# Nanobody variants against a stress-response A/B barrel domain-containing protein

The nanobody covered a mixed surface of its target, a stress-response A/B barrel domain-containing protein from Pseudonocardiaceae. This surface comprised a loop rich in acidic and aromatic residues, several strands, the N-terminus and part of a helix. All structures and binding effects were computed rather than measured, and may be mistaken.

Target sequence: MPYLVTRVRSALSVEEIARVFYGVLSGTKVEFGKLESGNDPFDQFEVKPDFSVVALSDKNIGSWAVQLYVFDEGADRRTELHSVYHTLLERAISGTKNTYSKSVGEKRAQEVVAALRAADPEVIVV

Starting nanobody: QVQLQESGGGLVQAGGSLRLSCAASGSIYSFDRMGWYRQAPGKEREFVAAISSDGRTNYRDSVKGRFTISRDNAKNTVYLQMNSLKPEDTAVYYCAASRHGLLGFDVYWGQGTQVTVSS

The two are predicted to dock like this:
């Protein structure tokens, strides 16, 4: 699936970043799930995140999926938000139900960035 | 349906060169990582080389300086230039590709191409 990556660096702890992510994206039609990091044949060359989770919405129209990866690098936490979406072709084949919107997912990811900036005014968007 | 097809294998004398190619079909998306594994008879499949979509490369230590991996993102194709081949490089070479999915990475494998290095 295609995705957009938003990268930030923050002095917030791993737990604080996770709390912001959950707090922004929680909702009646939102579920949180485990990300599988270990089944890629090339995984031996990836740095494993210290925390990861996916937030999924379940809407008929305008569903979104956003993944969080947090890497504790000592002085700060490198944080990646991946908004995962279906292309126009995939949505034409599968319909709008159970498909993830690029624009809605990007908007949700930016809301997380805004909340991170509110909690850490020195956050750097990379 | 994604399919990976290797080509360029064959028989070569020690010290010779081969260039492997692997073309992906059935996907309109680029892969985040593409690479090569190999398996000799009676041995476990082992990593050879990988390349990320941004061009970062990694190699098994025993092939560093002899093998060069490259990719053409527009063609969804990965290449392995193999120089200074040794008999211990004899194996079936498998193309692999990974793509970001909803719950992590989706992984695809080719059927393999035989490389035989004679002394």
């Amino acid at each position: 699936m295609p995705y957009l990556v938003t990268r930030v660096r923050s002095a917030l702890s791993v737990e604080e970043i996770a709390r912001v992510f959950y707090g922004v994206l929680s909702g009646t039609k939102v579920e949180f799930g485990k990300l599988e990091s270990g089944n890629d044949p090339f995984d031996q060359f990836e740095v494993k995140p210290d925390f990861s989770v996916v937030a999924l919405s379940d809407k008929n129209i305008g569903s979104w999926a956003v993944q969080l990866y947090v890497f504790d690098e000592g002085a700060d936490r490198r944080t990646e938000l991946h908004s995962v979406y279906h292309t126009l072709l995939e949505r034409a084949i599968s319909g709008t139900k159970n498909t993830y919107s690029k624009s809605v997912g990007e908007k949700r990811a930016q809301e997380v960035v805004a909340a991170l900036r509110a909690a850490d005014p020195e956050v750097i968007v990379v | 349906q994604v399919q990976l097809q290797e080509s360029g294998g064959g028989l070569v004398q020690a010290g010779g060169s081969l260039r492997l190619s692997c073309a992906a079909s059935g996907s309109i998306y680029s892969f985040d990582r593409m690479g090569w594994y190999r398996q000799a008879p009676g041995k476990e499949r082992e990593f050879v080389a990988a390349i990320s979509s941004d061009g970062r490369t990694n190699y098994r230590d025993s092939v560093k300086g002899r093998f060069t991996i490259s990719r053409d993102n527009a063609k969804n194709t990965v290449y392995l230039q193999m120089n200074s081949l040794k008999p211990e490089d004899t194996a079936v070479y498998y193309c692999a590709a990974s793509r970001h999915g909803l719950l992590g990475f989706d992984v695809y494998w080719g059927q393999g191409t035989q490389v035989t290095v004679s002394s």

Numbering is sequential along each chain and follows no antibody scheme. Target residues are identified as such; all others belong to the binder. Each step mutated the current lead and was compared with it.

## CDR3 and the target strands

The first step, L to I at position 102, ranked worse. L102 had rested against target L56 and Y100, its backbone hydrogen-bonded to target Q67. The variant could not be placed reliably, so a poor fit of the β-branched side chain was only a possible explanation.

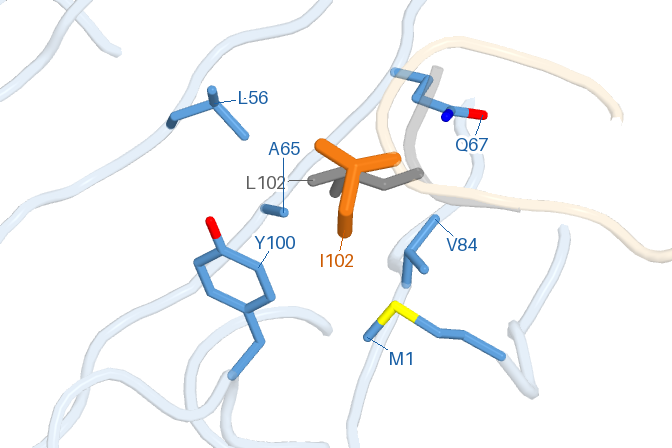
L to I at position 102 (old side chain gray, new orange), with target L56, Q67 and Y100 in blue. Dashes in these pictures mark polar contacts in a single prediction; only those that persist from model to model count as bonds in the text.

With G to V at position 35 and H to Y at position 100, the modelled interface deteriorated. G35 had grazed target F42, while H100 had hydrogen-bonded to target M1, Q67 and H82 and lain against target Y3. No dependable binding geometry emerged, and neither mutation could be blamed individually.

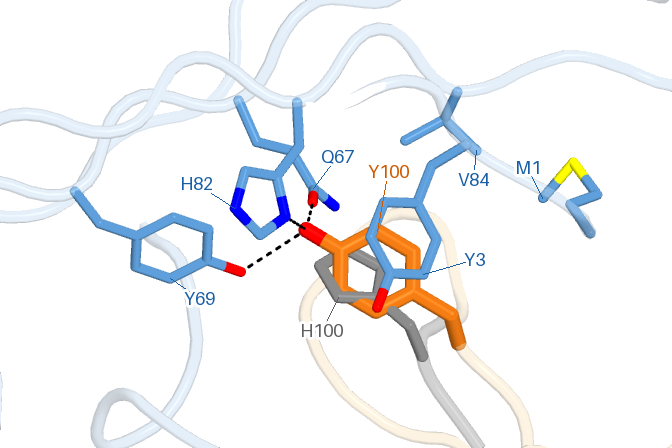
H to Y at position 100, with target M1, Y3, Q67 and H82.

Pairing L to I at position 103 with F to G at position 105 was inferior by the score. L103 had shared a backbone hydrogen bond with target E36, and F105 had leaned on target D40. The new contacts were uncertain, although branching and glycine flexibility could each have altered the loop.

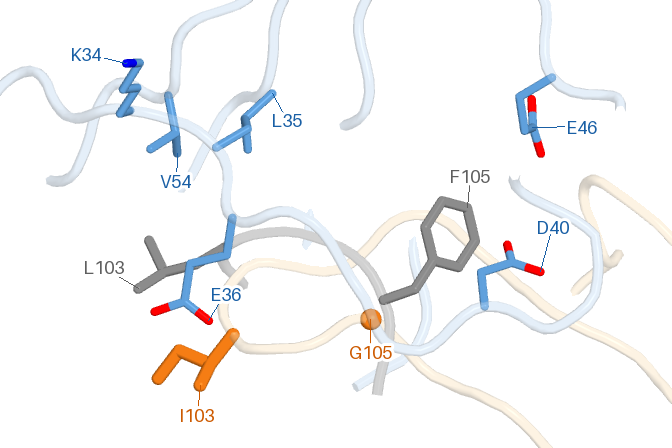
L to I at position 103 and F to G at position 105, with target E36 and D40.

F to Y at position 105 ranked better and was carried forward. Whereas phenylalanine had packed against target D40, tyrosine only brushed target E36 and D40. These contacts did not explain the gain, though a hydroxyl may suit such polar surroundings.

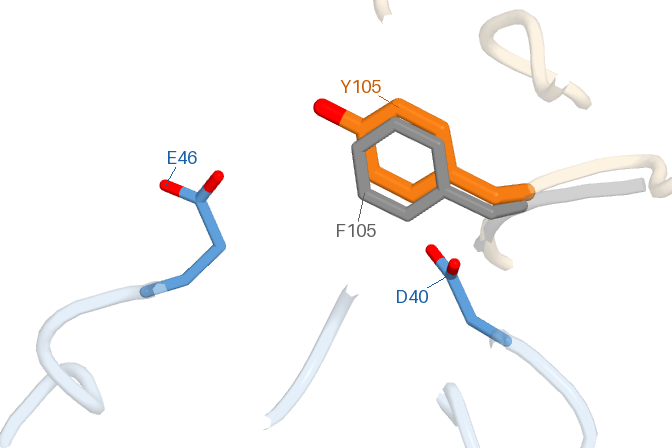
F to Y at position 105, with target D40 and E46.

## The target's acidic and aromatic loop

N to Y at position 58, in CDR2, ranked about the same and was not retained. Both side chains lay against target F45, and the ring found no additional partner.

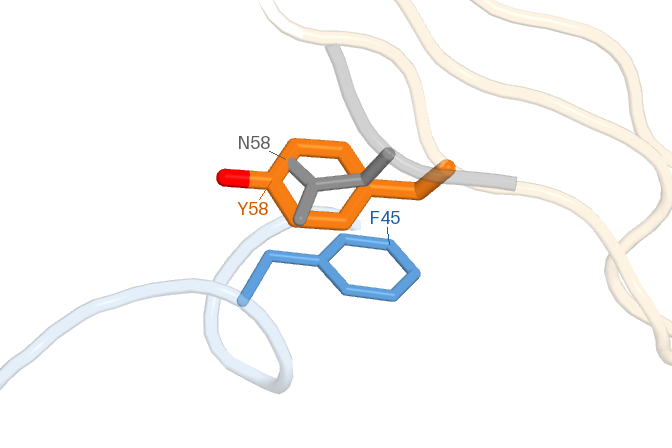
N to Y at position 58, beside target F45.

S to R at position 98, in CDR3, improved the modelled interface and entered the current lead. Serine had simply touched target F42. Arginine kept that contact, formed salt bridges with target D40 and E46, and packed against the latter, which R33 ceased to do. Its long, positively charged side chain appeared well matched to a ring flanked by carboxylates.

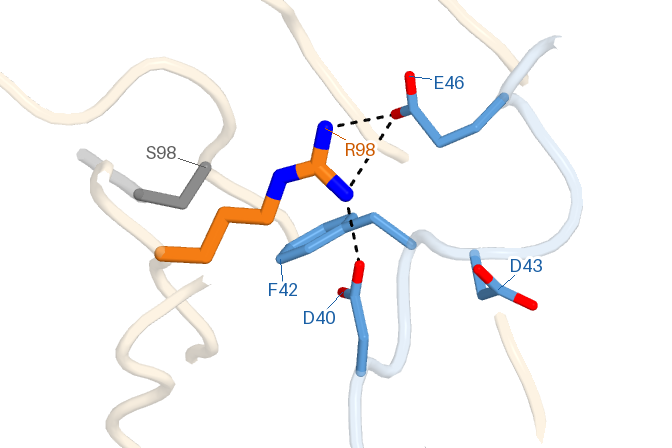
S to R at position 98, with target D40, F42 and E46.

The next step, R to N at position 98, was comparable by the score, so arginine stayed. Asparagine gave up both salt bridges but hydrogen-bonded to target D40 and packed against target D40 and F42. A neutral polar contact could apparently stand in for charge pairing.

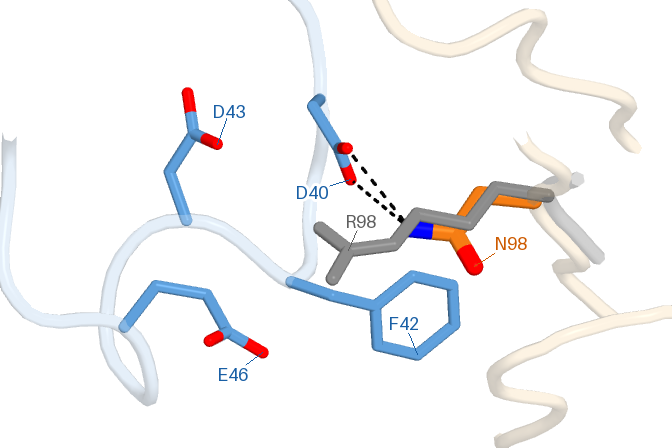
R to N at position 98, with target D40, F42 and E46.

R to H at position 33, in CDR1, left the ranking essentially unchanged and was not adopted. Histidine preserved the contact with target F42 but lost the salt bridge to target E46. That bridge may have been dispensable because R98 engaged the same carboxylate.

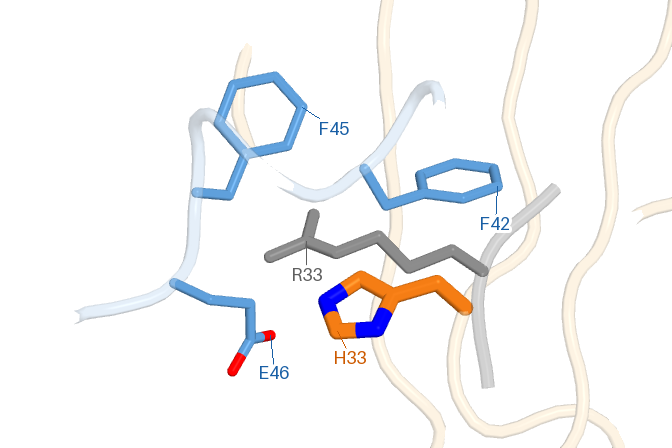
R to H at position 33, with target F42, F45 and E46.

N to Y at position 58, now in the presence of R98, again ranked level with the current lead and was set aside. Target F45 remained the partner of either residue, suggesting that extra aromatic surface offered little here.

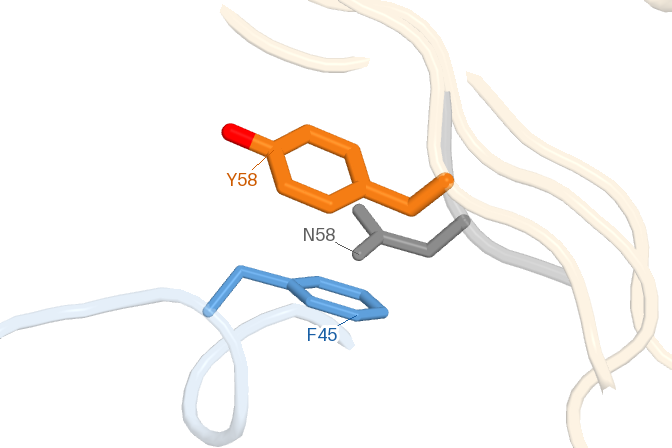
N to Y at position 58, with target F45.

Combining Y to F at position 29 with R to S at position 98 ranked worse. Y29 had touched target M1 and P2 and hydrogen-bonded to target E90; phenylalanine, lacking the hydroxyl, merely rested on that glutamate. S98 retained contact with target F42 but formed no salt bridges, although R56 gained one with target E46. Either loss of polar contacts could have contributed.

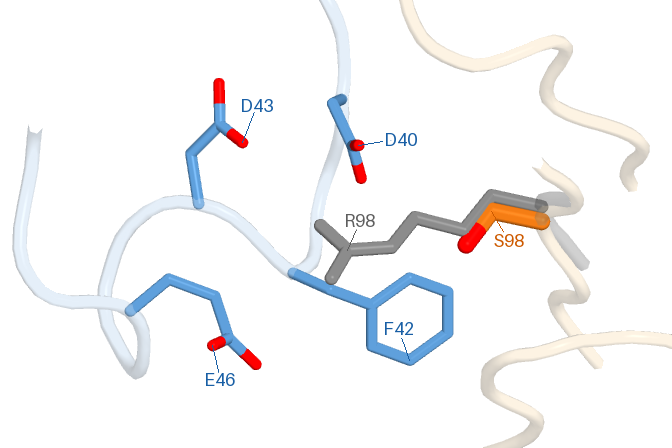
R to S at position 98, with target D40, F42 and E46.

## CDR2 and CDR3 at the hydrophobic patches

N to E at position 58 together with L to Y at position 103 was superior by the score, and both were kept. E58 lay against target F45, as asparagine had. Y103 maintained the backbone hydrogen bond to target E36 and also reached target V54 and L56. Covering these hydrophobic strand residues was a plausible source of the gain, but neither mutation was tested alone.

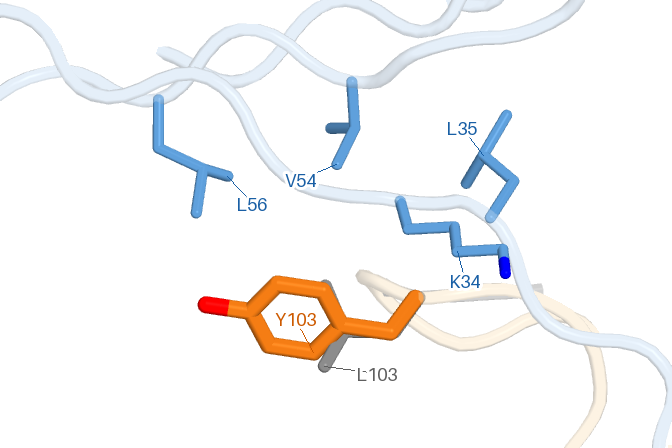
L to Y at position 103, with target K34, L35, V54 and L56.

After A to L at position 50, the modelled interface deteriorated. Alanine had touched target F42; leucine touched target F45 as well, but R98 no longer packed against target E46. The extra bulk may have disturbed an already close fit around the loop.

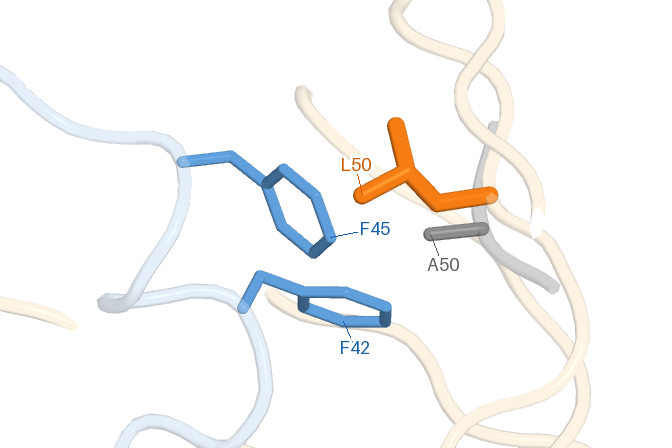
A to L at position 50, with target F42 and F45.

L to K at position 102 ranked worse. Lysine kept the backbone bond to target Q67 and the contact with target Y100, adding a hydrogen bond to that tyrosine and a salt bridge to target D58. However, packing against target L56 disappeared, as did the contact between Y29 and target P2. The new polar interactions probably did not repay the cost of placing a charge in a partly hydrophobic site.

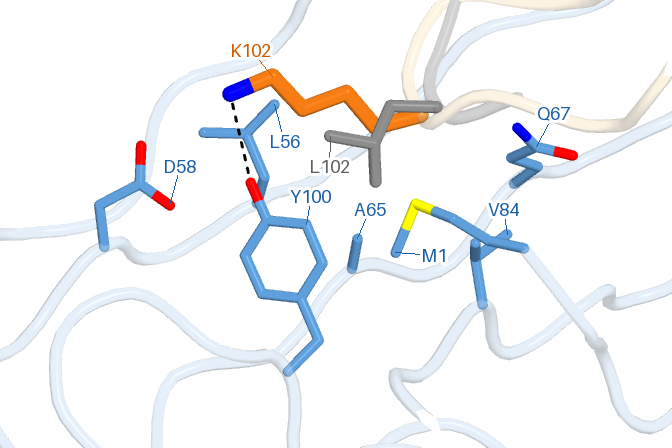
L to K at position 102, with target L56, D58, Q67 and Y100.

R to V at position 98 with L to Y at position 102 was markedly inferior by the score. Valine lay against target D40, P41 and F42 but could not replace arginine's salt bridges. Tyrosine kept leucine's contacts and added target M1. Elsewhere, Y37 and F47 gained contact with target F42, while Y29 lost target P2. Additional packing was thus no guarantee of improvement; unpaired carboxylates, crowding at position 102, or both may have outweighed it.

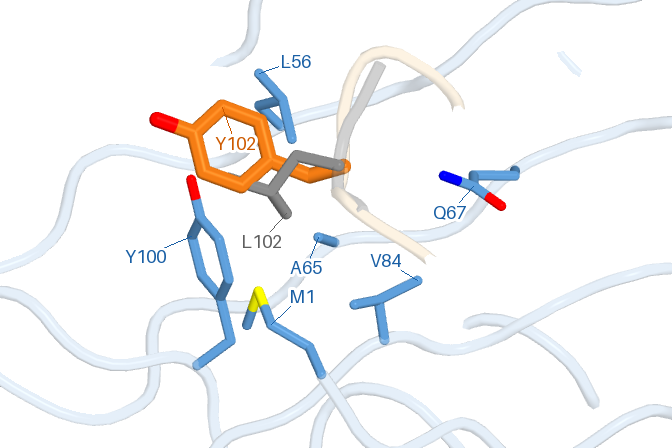
L to Y at position 102, with target M1, L56, Q67 and Y100.

## Glycines and alanines of the binding face

G to Y at position 35 with G to W at position 104 ranked far worse. G35 had made only glancing contact with target F42, and G104 with target L35, E36 and Q67. The variant had no reliable placement from which to read new contacts. The large rings may have lacked room or distorted the binder.

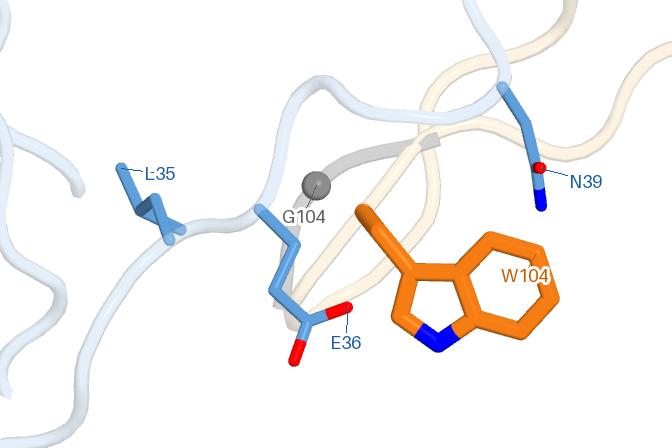
G to W at position 104, with target L35, E36 and N39.

With A to S at position 50 and A to Y at position 97, the modelled interface deteriorated sharply. S50 preserved alanine's contact with target F42, whereas Y97 lost a marginal contact with that residue and found no stable partner. Hydrogen bonds from Y29 to target E90 and from H100 to target M1 disappeared. S30 gained contacts with target M1 and Y3, but D32 approached the like-charged target E46. These scattered changes suggested a shift of the loops, possibly to accommodate tyrosine, although the mutations were not separated.

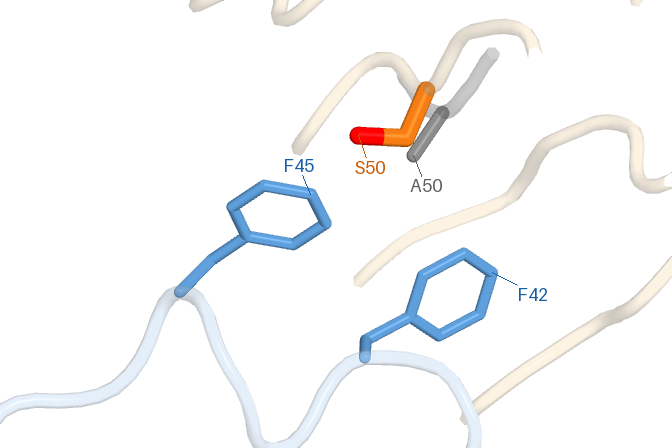
A to S at position 50, with target F42 and F45.

G to Q at position 101 ranked far worse. The backbone hydrogen bond to target Q67 persisted, while R98 lost its packing against target E46. So small a change in contacts did not account for the outcome; the loop may depend on a backbone conformation that favors glycine.

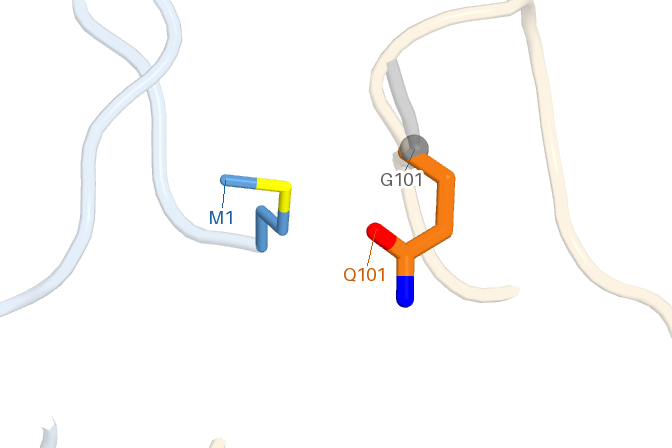
G to Q at position 101, beside target M1.

## The interface as a whole

The best design of the series carried N to E at position 58, S to R at position 98, L to Y at position 103 and F to Y at position 105. It ranked far better than the starting nanobody, and its interface was predicted with moderate confidence.

Final nanobody: QVQLQESGGGLVQAGGSLRLSCAASGSIYSFDRMGWYRQAPGKEREFVAAISSDGRTEYRDSVKGRFTISRDNAKNTVYLQMNSLKPEDTAVYYCAARRHGLYGYDVYWGQGTQVTVSS

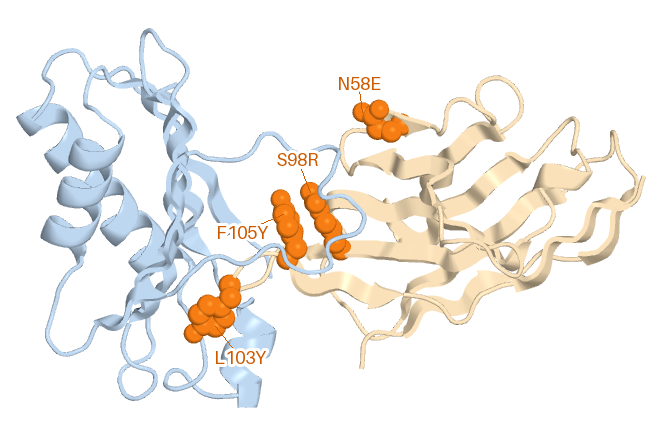
The final complex, with the target pale blue, the binder pale orange and side chains that differ from the start as orange spheres.

At the target's acidic loop, the predictions favored a residue at position 98 that packed against target F42 while making a polar contact with target D40; arginine and asparagine served about equally. A50 and A96 also bordered target F42, while Y37, V107 and W109 met target P41, and F47 met target F45. Tyrosine was preferred to phenylalanine at position 105, and positions 33 and 58 tolerated the alternatives tried.

Across the strands and N-terminus, the favored design held target M1, Q67 and E36 through backbone hydrogen bonds from positions 100 to 103. It retained H100, placed L102 and Y103 against hydrophobic strand residues, and linked Y29 to target E90. The predictions argued against isoleucine or lysine at position 102, leucine at position 50 and glutamine in place of G101. Bulky residues at positions 35, 97 and 104 also appeared best avoided, although that evidence came only from paired mutations.